# Editing a minibinder against a perlucin-like protein

The target is a perlucin-like protein from the soft-shell clam Mya arenaria, possibly just one domain of it.

Target sequence: MNNIFGLLLLFMTLTGCWATNCQDNFLAFHGSCYLFGDIQLSFYEAEHYCNQHDAHLVHVDDSLEGDFLKEHLRHLKPFDLWWMGLTDEIAEGHFVWTDDNTPAQYTDWHASQPNGGVEDCVVFAAYFGFQWGDLDCTAKENFICEIQSGEAEVVG

Starting binder, 89 residues: MSKEELKEIMEIIIEILESIEFDDKEDERTARRMIFQLNVSIEELEKEDSDENKKYIISSAKLILEFLEEKTEEYKEIIEELKEILEEQ

Predicted structure:
């Protein structure tokens, strides 16, 4: 009886994959885990990379999350661009989050953005103070993966 | 600092970045991003001459000058002079 409970607890700590804690190299914030990928990939390659790590390109829900990410990026790589999981490729002018196909309601576009046309994918742009800009989806940029905490009830 | 002075400083920094041959490919990439950002900053400053915009540009320019100071001995005197000018802001 005690061996089974001990083995279960040890297994849980060894895997480190549970929703209450972030994996190594992921940064925890407000119920989500974030991986900052500084390997320059296209939007689609970055999306695939995140999916292979059981994550998705970051989905920004509100200004609290947005402000946290902008501040972190400013210190991490102050001149780089970072893919988020937002695109209007399916319907021009209608930006949707690729993780759940919902339309963007919270946005933080720079005043000159979006440009429209062939720039269909969205970045945090250093040259806009990490406000949002749209960019050609084939550009090679850094990216942010997110794992949303599935269940807070697991811990307590 | 006036819009014209800040633009001139950014143009000088761009010229320095364009003149240096970086050995490290990551530094070369960083320099290209810095040049792009300075050019965007010049365009935005021409559209809107606000104190908030200028503060962001000055902060970015200081970081670029620190990068240059670490990466090259060329242009050392002008880099130090530009840093002093920007620190007085």

The site lies mostly on target loops, where the aromatic Phe79 and Tyr127 sit near the charged Lys77, Asp80 and Glu141. The binder meets it with helices 2 and 3. All structures and binding effects here are predicted by a model, and none is an experimental finding.

Each variant is built on the best design so far and compared with it. Edited residues always belong to the binder.

## Phe79 and the edges of the site

Arg33 to Lys, in helix 2, leaves predicted binding about the same. Both side chains lie against target Phe79, but the salt bridge moves from target Glu141 to Asp80, while binder Arg29 loses its own bridge to Asp80. The charges seem merely to trade partners, and Arg33 stays.

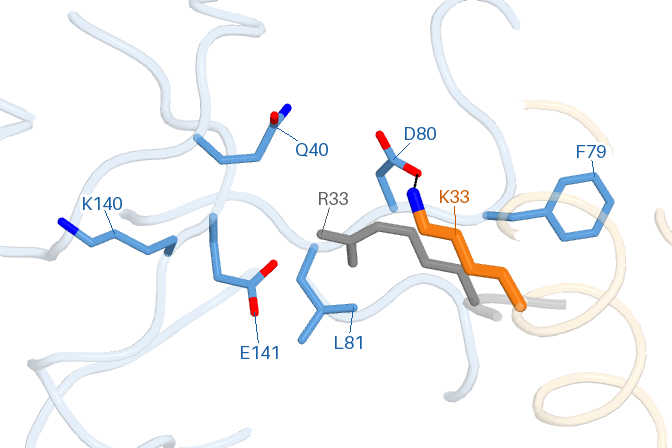
Arg33 to Lys near target Phe79, Asp80 and Glu141, with the old side chain gray, the new one orange and target residues blue. These views use one predicted model apiece and draw its polar contacts as dashes; the text counts only contacts that most of the models share.

Ile64 to Met, in helix 3, makes no real difference to predicted binding. Methionine covers target Phe79 as isoleucine does, so either moderate hydrophobic side chain appears adequate. Ile64 is retained.

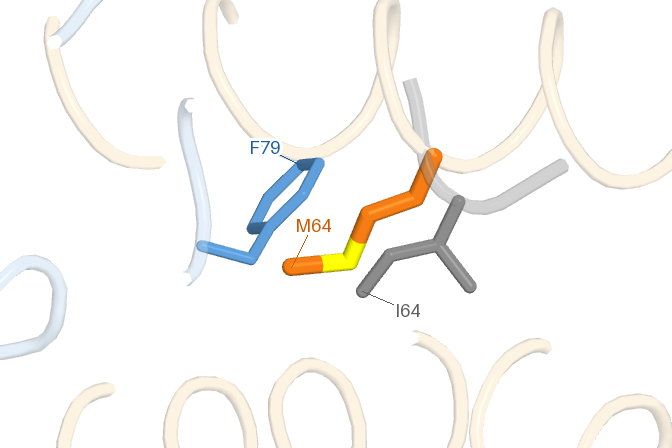
Ile64 to Met beside target Phe79.

Glu44 to His, in helix 2, is predicted to bind worse. The glutamate only grazes target His110, and the variant has no reliable placement on the target. So faint a contact does not explain the loss. The edit is dropped.

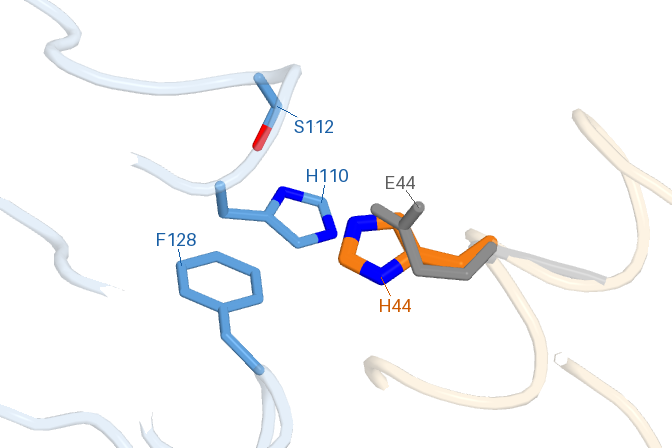
Glu44 to His, overlaid on the earlier pose, with target His110 and Phe128.

Ile64 to Trp brings a large predicted loss, and the model cannot place the binder with confidence. The space beside target Phe79 takes isoleucine or methionine but is probably too tight for a rigid double ring. Ile64 stays.

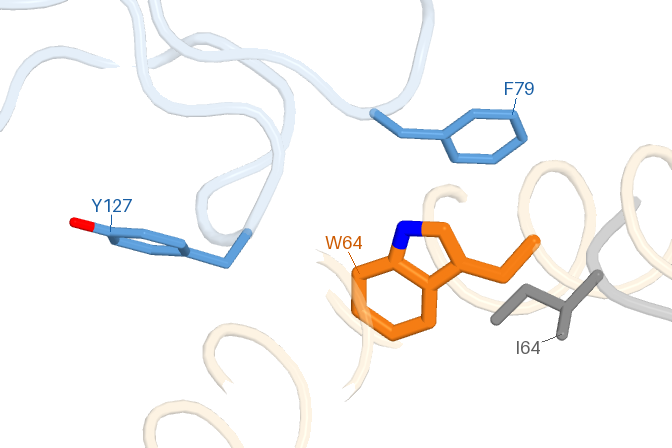
Ile64 to Trp with target Phe79 and Tyr127.

With Arg33 to Phe, predicted binding is much weaker. Arginine both touches target Phe79 and pairs with Glu141, whereas the variant finds no convincing pose. A bulky nonpolar ring probably suits the neighboring acids poorly, and it is set aside.

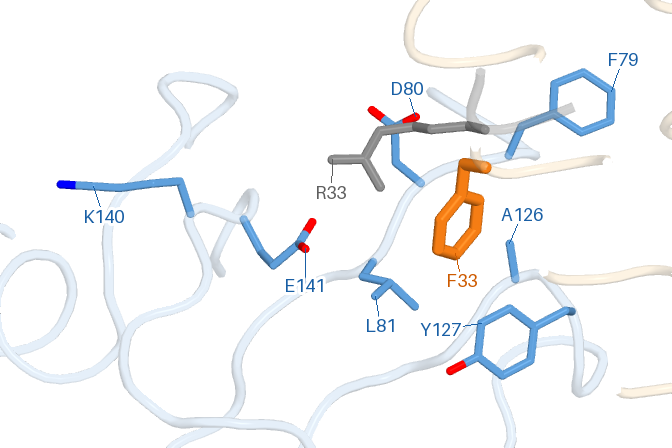
Arg33 to Phe among target Phe79, Asp80 and Glu141.

Glu26 to Leu, in helix 2, is far less likely to bind, by the model. Glutamate forms a salt bridge with target Lys77, which leucine cannot do, and the binder's position becomes uncertain. This suggests the charge pair helps anchor the helix. Glu26 is kept.

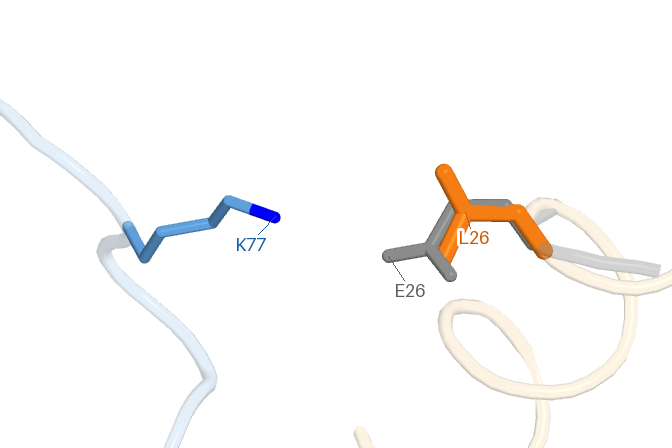
Glu26 to Leu, overlaid on the earlier pose, beside target Lys77.

Glu44 to Tyr together with Tyr56 to Arg gives a predicted loss. Glu44 hardly reaches target His110, while Tyr56, in helix 3, hydrogen-bonds to the backbone of target Ala126 and rests on Gly129. The variant has no dependable pose, and the loss cannot be assigned to either edit. Neither is carried forward.

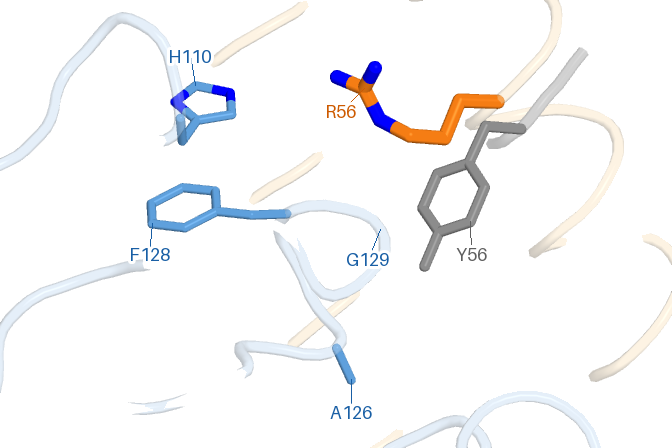
Tyr56 to Arg near target Ala126, Phe128 and Gly129.

## Along the face of helix 2

Arg29 to Pro is predicted to bind much worse. Arginine lies along target Gln40 and forms a salt bridge with Asp80; with proline, no clear binding arrangement emerges. Proline lacks that reach and also the backbone NH a helix needs, so it may distort helix 2. Arg29 stays.

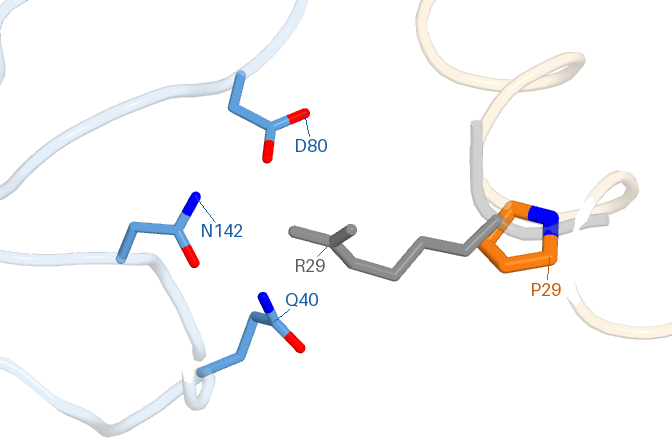
Arg29 to Pro with target Gln40 and Asp80.

For Val40 to Leu, predicted binding is weaker. Leucine keeps valine's contact with target Tyr127 and adds Phe128, but binder Arg33 comes away from target Phe79. The longer side chain may shift the helix, gaining at one spot and costing more at another. Val40 is retained.

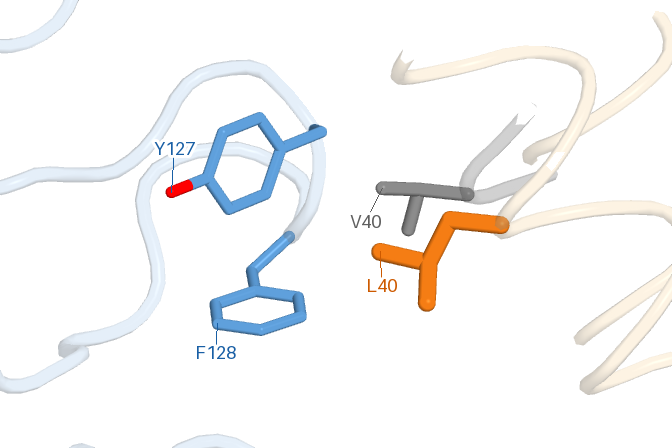
Val40 to Leu against target Tyr127 and Phe128.

Arg33 to Asn yields a predicted gain. Asparagine gives up the salt bridge to target Glu141, stays against Phe79, and hydrogen-bonds to both the Phe79 backbone and Asp80. A short amide seems to match this loop more closely than a long positive side chain or a nonpolar ring. This becomes the best design so far.

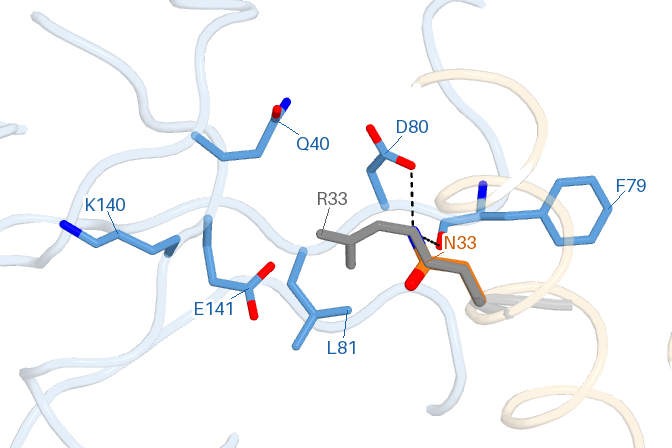
Arg33 to Asn with target Phe79, Asp80 and Glu141.

Arg29 to Met, made with Asn33 in place, causes a large predicted loss. The variant has no trustworthy pose to replace the one in which arginine meets target Gln40 and Asp80. Methionine has length but little capacity for hydrogen bonding, which this polar patch probably requires. The edit is discarded.

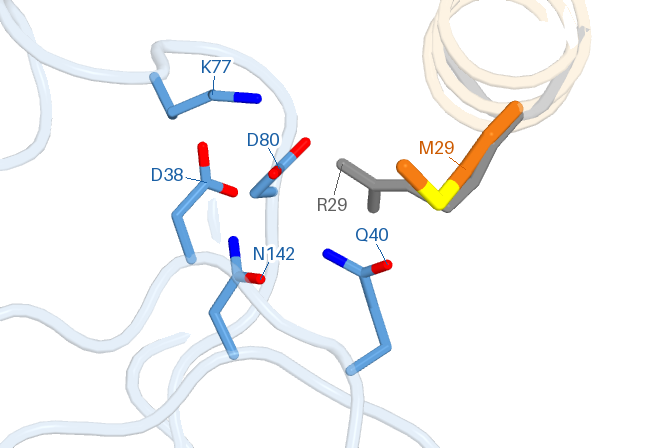
Arg29 to Met, overlaid on the earlier pose, near target Gln40, Lys77 and Asp80.

Met34 to Leu makes the design far less likely to bind, by the model, and leaves its placement unresolved. Methionine nestles against target Phe79. Leucine is also hydrophobic, so shape is the likelier problem: its branched side chain may not follow the ring as a flexible one can. Met34 stays.

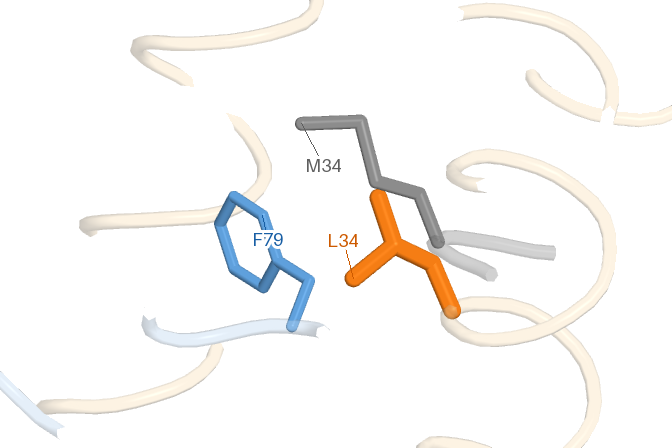
Met34 to Leu beside target Phe79.

Phe36 to Tyr produces neither a clear predicted gain nor a loss. Either ring sits against target Tyr127, and the added hydroxyl shows no new interaction. Phe36 is kept.

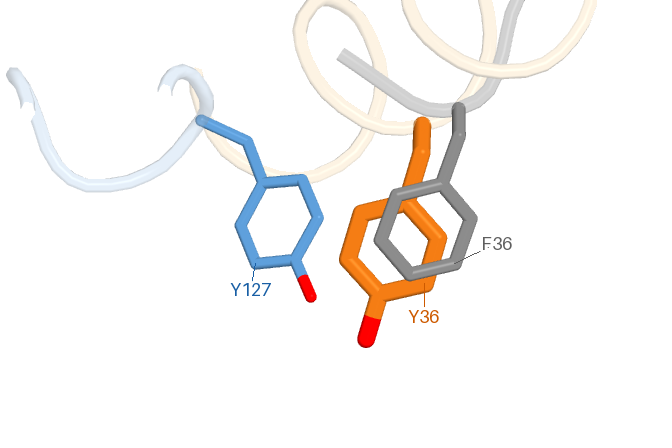
Phe36 to Tyr beside target Tyr127.

## Around Asp80 and the neighboring aromatics

Thr30 to Gln, in helix 2, is predicted to bind much better. Threonine has no consistent contact with the target, while the longer glutamine reaches target Asp80 and hydrogen-bonds to it. That bond plausibly drives the gain, perhaps helped by glutamine's greater preference for helices. The best design so far now carries Gln30 and Asn33.

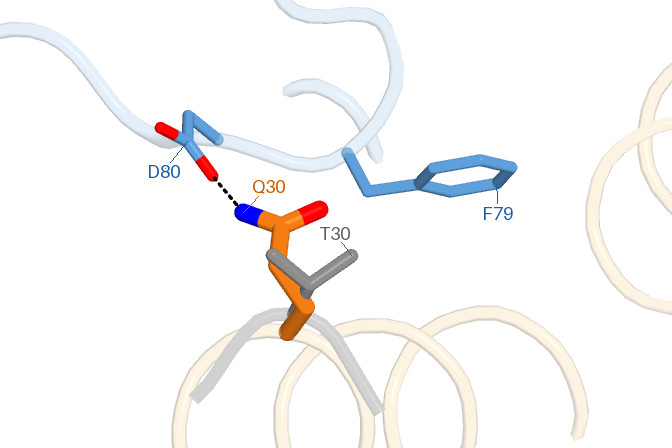
Thr30 to Gln with target Phe79 and Asp80.

Arg29 to Asp combined with Gln30 to Val leads to a large predicted loss. Beforehand, Arg29 touches target Gln40 and pairs with Asp80, though close to the like-charged Lys77, and Gln30 bonds to Asp80. Afterwards the model settles on no firm pose. Aspartate may repel Asp80 and valine cannot replace the hydrogen bond, but their effects cannot be separated. Both are dropped.

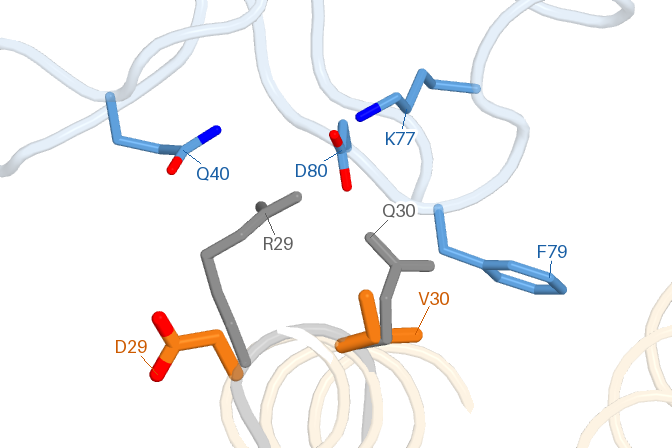
Arg29 to Asp and Gln30 to Val, overlaid on the earlier pose, near target Lys77 and Asp80.

With Arg29 to Tyr and Gln37 to Phe, predicted binding is stronger. Tyrosine gives up the salt bridge to target Asp80 but removes the positive charge near Lys77. It packs against target Gln40, Asp80, Glu141 and Asn142, and hydrogen-bonds to Glu141 and the backbones of Leu81 and Asn142. Phe37, in helix 2, touches target Phe79 and Tyr127 as glutamine does, now with an aromatic surface.

Elsewhere, binder Arg32 gains a salt bridge to target Glu141, binder Ser60 meets target Phe79, and binder Tyr56 loses its bond to target Ala126. Tyrosine's blend of ring and hydroxyl may suit this polar patch, but neither edit is tested alone, so the gain belongs to the pair. Both are kept.

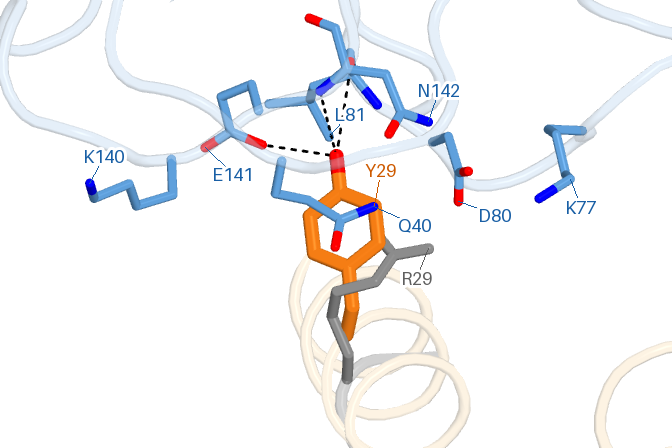
Arg29 to Tyr among target Gln40, Asp80, Leu81, Glu141 and Asn142.

## The whole interface

The best design overall carries Tyr29, Gln30, Asn33 and Phe37. It is predicted to bind much better than the starting binder, with a confidently modelled interface.

Final sequence: MSKEELKEIMEIIIEILESIEFDDKEDEYQARNMIFFLNVSIEELEKEDSDENKKYIISSAKLILEFLEEKTEEYKEIIEELKEILEEQ

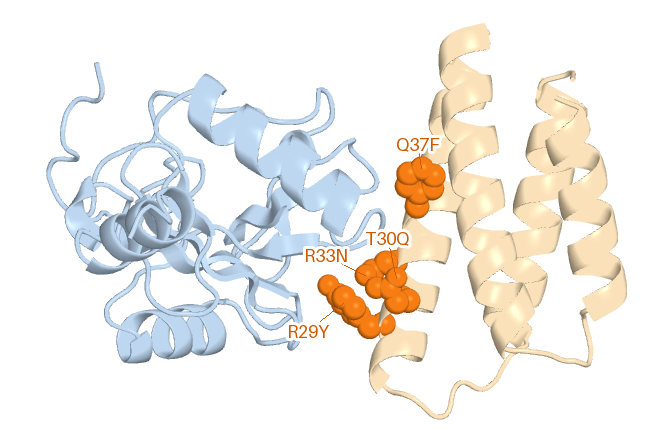
The final complex, with the target pale blue, the binder pale orange and side chains that differ from the start as orange spheres.

The predictions favor a close hydrophobic fit around target Phe79, supplied by binder Met34, Phe37, Leu63 and Ile64, and against target Tyr127, supplied by Phe36, Phe37 and Val40. Methionine serves equally at 64 and tyrosine at 36, but Trp64, Leu34 and Leu40 are disfavored.

Around target Asp80, they favor neutral amides of suitable reach: glutamine at binder position 30 and asparagine at 33. Position 26 prefers its acid facing target Lys77, and Arg32 pairs with target Glu141. Position 29 appears to need a long side chain that can hydrogen-bond, either arginine or, together with Phe37, tyrosine. The model argues against proline or methionine at 29, histidine at 44, and purely nonpolar replacements such as Leu26 and Phe33.